The starting design is an antibody Fv set against strands and nearby helices of its target, the protein with UniProt accession O27280.

Target: MDSMNVPEVLEIKRIVEESESVKTFIFSWDFRREVRPGQFVMVWDFRDEKPMSVSLIDPVRSEIGISIRRVGEFTDRVHGLSEGDLLGIRGPYGRGFELMGRDILLVGGGIGMAPLAALADEATARGMRVDALVAARTADELLFLDRLEAAGVNISTCTDDGSCGFKGFAHERLLTLEENHDMAAVCGPEPMMFQVMRILDERDVPAQLSLERYMKCAVGICGQCCLDDTGFRVCAEGPVFWSQELSRVREFGRYRRDPAGRRVPW

Starting design: VH: QVQLVQSGAEVKKPGSSVKVSCKASGGTFSSYAISWVRQAPGQGLEWMGRIIPRFGKANYAQKFQGRVTITADKSTSTAYMELSSLRSEDTAVYYCARDSQYEGYFDPWGQGTAVTVSS VL: DIQMTQSPSSLSASVGDRVTITCRASQSISSYLSWYQQKPGKAPKLLIYAASSLQSGVPSRFSGSGSGTDFTLTITSLQPEDFATYYCQQSYDTPRTFGQGTKVEIK

Computed backbone of the complex, before any changes:
Amino acid sequence: MDSMNVPEVLEIKRIVEESESVKTFIFSWDFRREVRPGQFVMVWDFRDEKPMSVSLIDPVRSEIGISIRRVGEFTDRVHGLSEGDLLGIRGPYGRGFELMGRDILLVGGGIGMAPLAALADEATARGMRVDALVAARTADELLFLDRLEAAGVNISTCTDDGSCGFKGFAHERLLTLEENHDMAAVCGPEPMMFQVMRILDERDVPAQLSLERYMKCAVGICGQCCLDDTGFRVCAEGPVFWSQELSRVREFGRYRRDPAGRRVPW
Amino acid sequence: QVQLVQSGAEVKKPGSSVKVSCKASGGTFSSYAISWVRQAPGQGLEWMGRIIPRFGKANYAQKFQGRVTITADKSTSTAYMELSSLRSEDTAVYYCARDSQYEGYFDPWGQGTAVTVSS
Amino acid sequence: DIQMTQSPSSLSASVGDRVTITCRASQSISSYLSWYQQKPGKAPKLLIYAASSLQSGVPSRFSGSGSGTDFTLTITSLQPEDFATYYCQQSYDTPRTFGQGTKVEIK
């Protein structure tokens, strides 16, 4: 049995408050288990286990950071933890982002900026020019702006309520931005990602998008993370997909499935 | 590109309070923390506390807990530090600085505000 | 609180000298350490962050090293404009704390 399929109990080394509802938990990590931006981990609080985005990958300090939005009972319990408390971590799992070219556009909505912050660090370390469009409902929910600026990322912001930057949705702001990137990486609410993907496809910008689906095993066995139409398993063939792969998936941007397999609107 | 401009020097009597302002330009004010650091004449640097304007939440060094209040006004991109019950030992230059949340370094710094506490 | 101890508290050196300043933390702080230069009447200026990363616009004669508890700032060829007081600062934990400073005099 692969050791990454069993949770390793790790001490919370540090907690960074990213917003009122988002915290980043930092752990020591043995990078013999390689981690790529866009991969995810399963976080175990000794009662339940949920997939979470890796937002910080620091081999020099032997650290990873996992950003967790408070949205329910599990994440409420995790947000109540302190430095020195324990969590189980298994993984990483899934396919990460691939970097290409010299100019990359990141489009992130809400917590979707977490894997893109990790990708931005890697892209800037390679000497790429990085533009980021960071979206949220309000200014207070914009994530990682200080970290991105410190890394030399060129930031554009949009908020639904106009409290910071462009007032409107990410795809509306995107229409007003430069069209000359070599690639894009997109993560956020699926309706946002669908609209952004359409614009990028029309501009012939190669795009990779990170999807969220219900997960149980995280290794491709149980089928809980499958996409309609293609049978792709988000935990194995994703969570990062090229836009061409998603163009054949009617489900994308329209609905999702609950744990019982029923269609529910986004 | 971020610039921090502080309010001018103040002379105060013991027992009173002082409120120093720190106006930011450049960058997105609500996206980073502002720390306050003081330096008594001929002495080293002493961290007082910080605010993350996005949360409106401040943290204070234990030494200053109960005497310092750090606030921010997002509409004017201005942070404030108020120190009450002033003593002669509070005579110092008070700096604001942008606080890099992950690395925790301070850059840039405001120009400093001299506060003199004398009877 | 994490205590930061600098050594020496002051030194005198000639232009062109190699200068070494040390900073010791009372517990491991990994590489969460920054170095600042402060000239009389001025705000501190960031030189080094993350123990060894040179801030943009800082001359390459400045370098930092160390991790854990022991850290060093090195100036490989002292220049007249390097007359200043130097501070280390840990960012591993709250409260943020500074070393007591090292005054570098050029004469």

Binder residues are marked HC (heavy chain) or LC (light chain), and unmarked residues are the target's. Numbering is sequential along each chain. HC Tyr102 lies against Val16, Glu18, Leu56 and Arg147, while LC Tyr32 meets Arg14, Arg61 and Glu63. HC Phe55 covers Glu17, Ser19 and Glu20, and basic HC residues face Asp140, Asp146 and Glu149.

All structures are computed, and each effect comes from comparing predicted interfaces rather than from measurement. Every step starts from the incumbent, the best design so far.

What do HC p.Thr28Ile, p.Ser30Arg and p.Ser100Asp achieve together? Predicted affinity is about the same, so none is kept. HC Ile28 gains contact with Leu145 and Cys164, and HC Arg30 forms a salt bridge with Asp140. HC Arg54 leaves Asp140, however, so gains and losses may cancel.

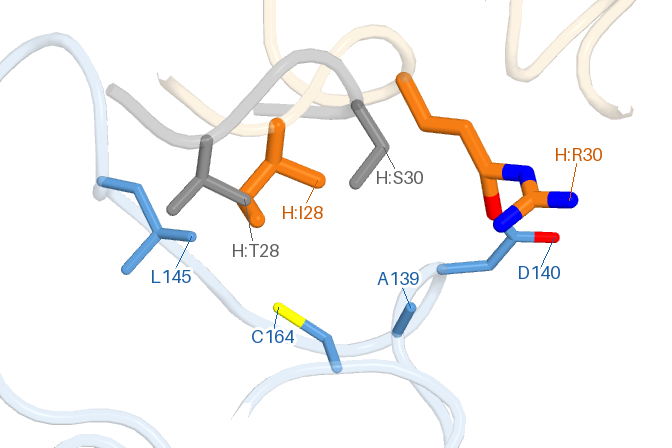
HC p.Thr28Ile and p.Ser30Arg, old side chains gray and new orange, with target Ala139, Asp140, Leu145 and Cys164 in blue. Each close-up shows one of several predicted models, with close polar atoms joined by dashes; the text goes by what most predictions agree on, which may be fewer bonds.

What if HC p.Ser30Arg and p.Ser100Asp come with LC p.Ala50Glu instead? The predicted effect is positive, and all three enter the incumbent. Where serine had no stable partner, HC Arg30 now bridges Asp146 and Glu149, a plausible match of charges. LC Glu50 rests against Arg61, which alanine only grazed, while HC Asp100 makes no lasting contact. No single replacement can take the credit.

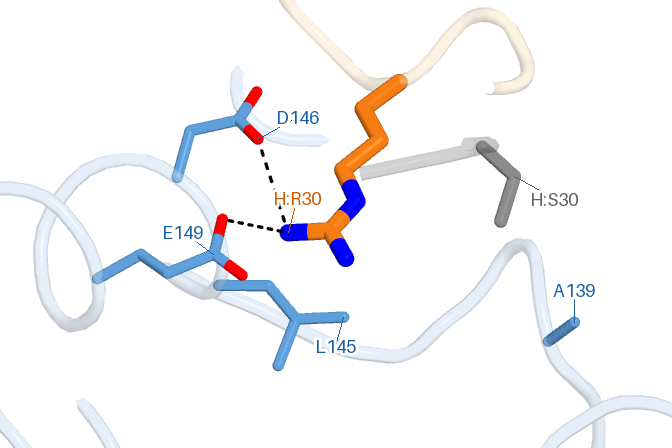
HC p.Ser30Arg with target Ala139, Leu145, Asp146 and Glu149.

How does the design take LC p.Tyr32Gln with LC p.Arg96Leu? Predicted affinity is far lower, and both are dropped. The tyrosine lay against Arg14 and Arg61 and hydrogen-bonded to Glu63, while LC Arg96 sat near the like-charged Arg14. Losing the broad ring may outweigh any relief of repulsion, but the new complex cannot be modelled reliably.

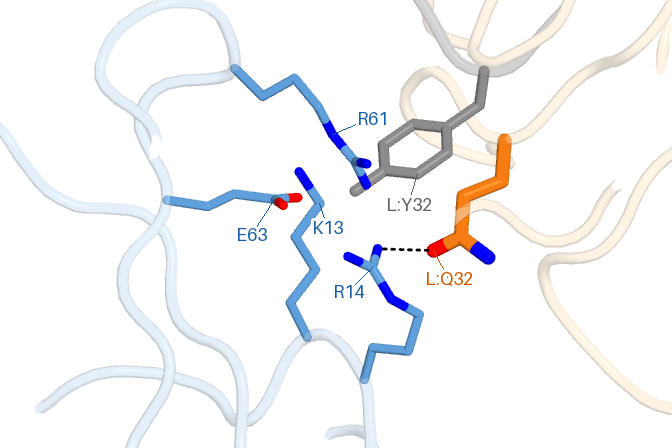
LC p.Tyr32Gln with target Lys13, Arg14, Arg61 and Glu63.

What follows from HC p.Phe55Leu plus the reversion LC p.Glu50Ala? The pair is expected to help and is carried forward. Leucine touches Glu17, Ser19 and Glu20 as phenylalanine did, while LC Ala50 largely releases Arg61. HC Arg54 trades its Asp140 salt bridge for a hydrogen bond to the Glu18 backbone, perhaps because its smaller neighbour leaves room.

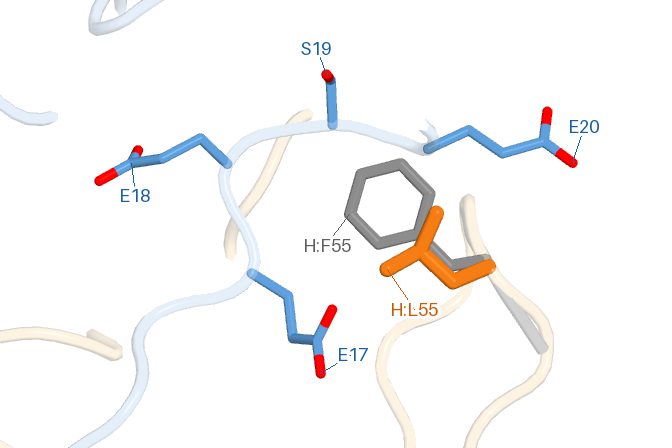
HC p.Phe55Leu with target Glu17, Glu18, Ser19 and Glu20.

Does LC p.Ser56Thr matter? The predicted effect is neutral, and the incumbent stands. Neither side chain holds a contact with the target, so the added methyl group probably has little to act on.

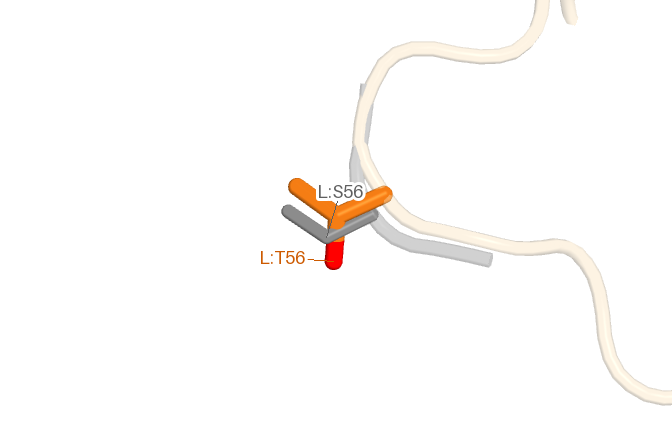
LC p.Ser56Thr, with no target residue near enough to draw.

What about HC p.Leu55Phe alongside LC p.Arg96Gln? This step is expected to hurt and is set aside. Glutamine removes a positive charge near Arg14, and phenylalanine keeps leucine's partners. Yet HC Arg54 loses its bond to the Glu18 backbone and LC Tyr32 no longer lies against Arg14, which may explain the decline.

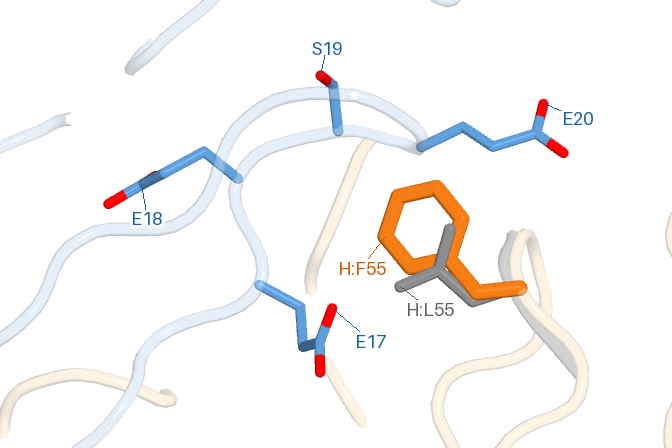
HC p.Leu55Phe with target Glu17, Glu18, Ser19 and Glu20.

What does HC p.Tyr102Val do alone? Its predicted effect is strongly negative, so tyrosine stays. The ring nestled among Val16, Glu18 and Arg147, with hydrogen bonds to the latter two. The variant has no trustworthy placement, but short, branched valine presumably cannot fill that space, and it has no hydroxyl to offer.

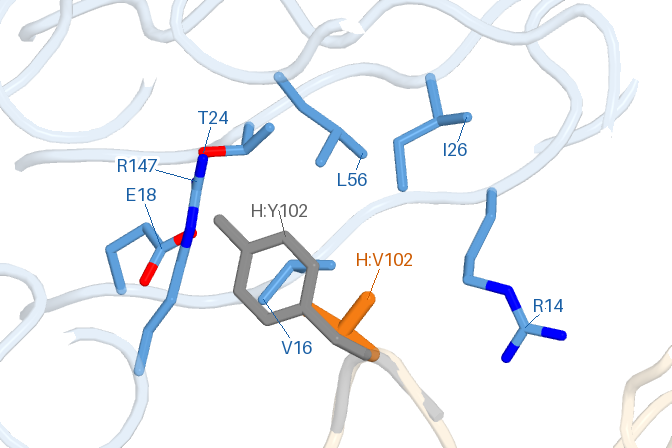
HC p.Tyr102Val with target residues including Val16, Glu18, Leu56 and Arg147.

How do HC p.Ala33Tyr and p.Leu55Phe fare? Predicted affinity is much lower, and neither is kept. HC position 33 has no stable target contact before or after, HC position 55 keeps its partners, and HC Gln101 loses its packing against Glu17. These contacts do not explain so large a drop.

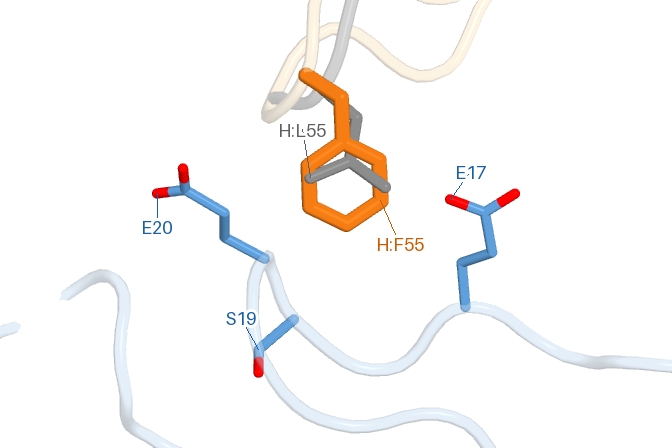
HC p.Leu55Phe with target Glu17, Ser19 and Glu20.

What comes of combining HC p.Leu55Thr, LC p.Ser31Asn and LC p.Tyr92Asp? Predicted affinity is higher, making this the incumbent. Where tyrosine simply leaned on Lys13, LC Asp92 forms a salt bridge, and its backbone hydrogen-bonds to Arg14. LC Asn31 keeps a hydrogen bond to Arg61 and swaps a backbone bond for packing, while HC Thr55 retains only Ser19. An acid plausibly suits this basic patch, though its contribution is not isolated.

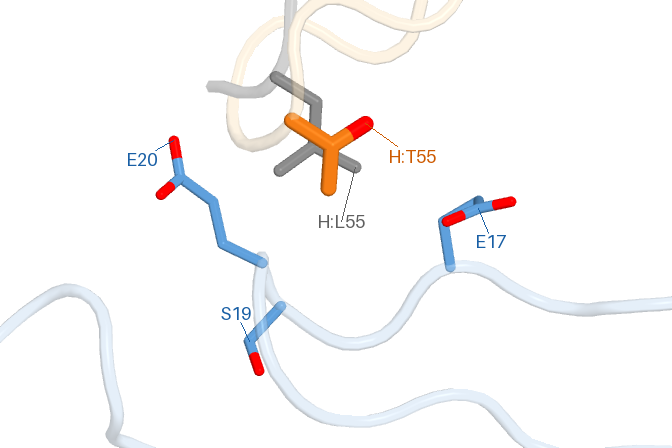
HC p.Leu55Thr with target Glu17, Ser19 and Glu20.

Where do HC p.Lys57Arg and LC p.Ser30Asn lead? Predicted affinity hardly moves, and neither is adopted. Arginine preserves lysine's salt bridge to Glu17 but approaches the positive Lys23. LC Asn30 rests on Arg61 and bonds to its backbone, where serine only brushed it. The two effects may offset each other.

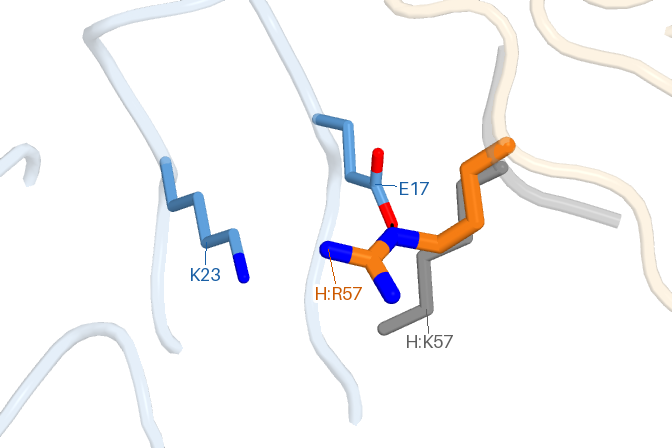
HC p.Lys57Arg with target Glu17 and Lys23.

What happens with HC p.Tyr32Lys, p.Arg54Trp and p.Tyr102Arg? The trio is expected to hurt greatly and is discarded. HC Lys32 turns packing on Asp146 into a salt bridge, but HC Trp54 lacks arginine's bonds to the Glu18 and Leu142 backbones. HC Arg102 reaches Asp58, yet gives up most of tyrosine's contacts and brings positive charge near Arg61 and Arg147. HC Arg30 also leaves Asp146 and Glu149 for Glu20 and Asp140. New salt bridges apparently cannot make up for the lost fit.

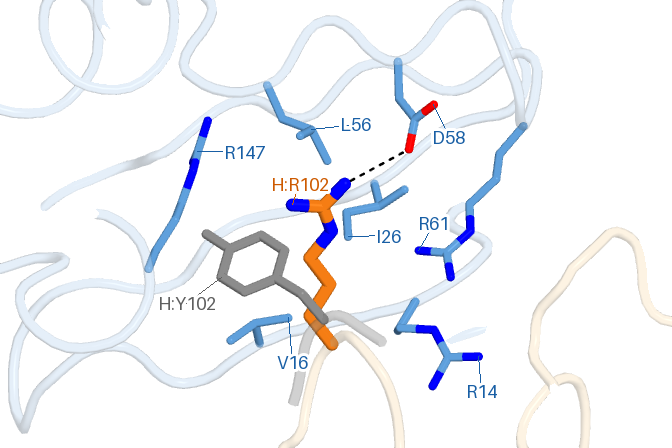
HC p.Tyr102Arg with target residues including Leu56, Asp58, Arg61 and Arg147.

Do HC p.Ser31Thr and LC p.Ser30Asn shift the balance? They are expected to make little difference, so the incumbent remains. Threonine, another hydroxyl bearer, repeats serine's hydrogen bonds to Asp146. LC Asn30 again engages Arg61, while some HC contacts with Glu17, Ser19 and Leu142 fall away.

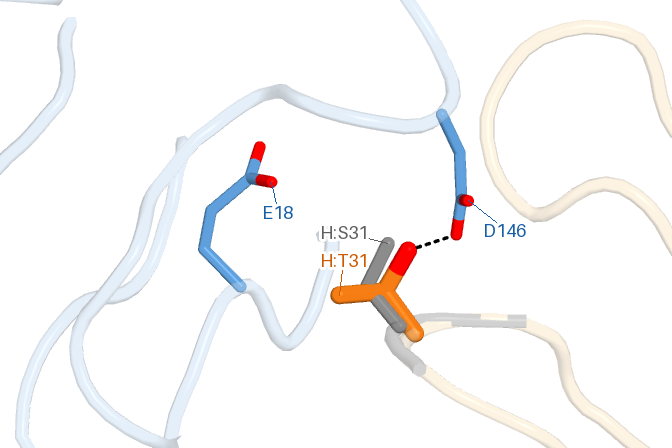
HC p.Ser31Thr with target Glu18 and Asp146.

And HC p.Lys57Arg by itself? The predicted effect is negative, so lysine is retained. The Glu17 bridge survives, but arginine again nears Lys23, and HC Arg30 moves from Asp146 and Glu149 to Asp140. Either change could be costly, and LC Asn30 may have compensated in the earlier pairing.

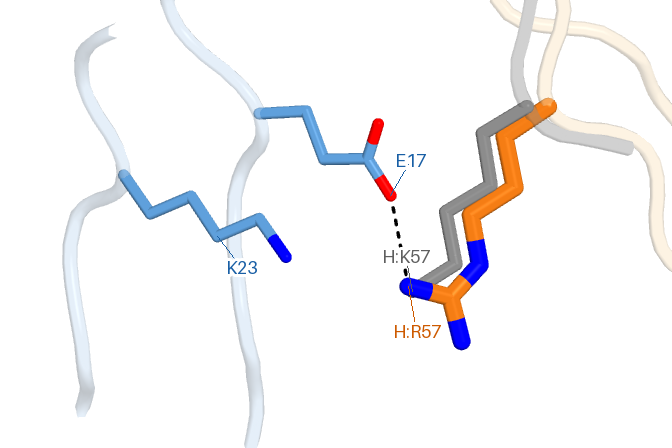
HC p.Lys57Arg with target Glu17 and Lys23.

What if HC p.Asn59Arg joins HC p.Ser31Thr and LC p.Ser30Asn? Predicted affinity is essentially unchanged, and none is taken up. HC Arg59 forms a salt bridge with Glu83 where asparagine had no regular partner, and the other two behave as before. HC Gln101 stops packing against Glu17, possibly cancelling any benefit.

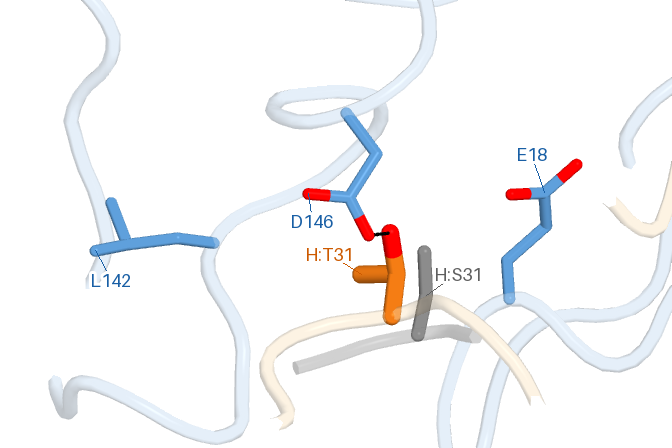
HC p.Ser31Thr with target Glu18, Leu142 and Asp146.

The best design overall carries HC p.Ser30Arg, p.Phe55Thr and p.Ser100Asp with LC p.Ser31Asn and p.Tyr92Asp. Its interface is confidently modelled, and its predicted affinity is far higher than at the start.

Final design: VH: QVQLVQSGAEVKKPGSSVKVSCKASGGTFRSYAISWVRQAPGQGLEWMGRIIPRTGKANYAQKFQGRVTITADKSTSTAYMELSSLRSEDTAVYYCARDDQYEGYFDPWGQGTAVTVSS VL: DIQMTQSPSSLSASVGDRVTITCRASQSISNYLSWYQQKPGKAPKLLIYAASSLQSGVPSRFSGSGSGTDFTLTITSLQPEDFATYYCQQSDDTPRTFGQGTKVEIK

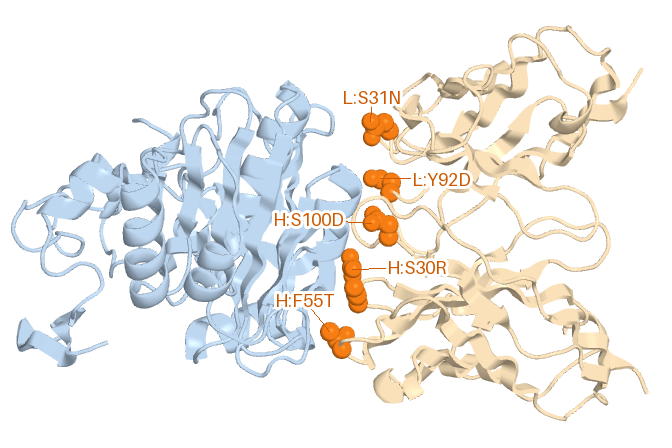
The whole final complex, target pale blue and binder pale orange, with side chains that differ from the start as orange spheres.

Against this target, the predictions favor tyrosine at HC position 102, combining nonpolar packing with hydrogen bonds to Glu18 and Arg147. They probably also favor LC Tyr32 across Arg14, Arg61 and Glu63. Around these rings they prefer matched charges: HC Arg30 at Asp146 and Glu149, HC Lys57 at Glu17, and LC Asp92 at Lys13. Small hydrogen-bonding side chains fit position 31 of both binder chains, and something smaller than phenylalanine seems to suit HC position 55, although every gain came from grouped replacements.

The predictions discourage removing either tyrosine, placing arginine alone at HC position 57 and, less certainly, adding bulk at HC position 33. An extra salt bridge does not guarantee higher predicted affinity, especially when existing contacts are lost along the way.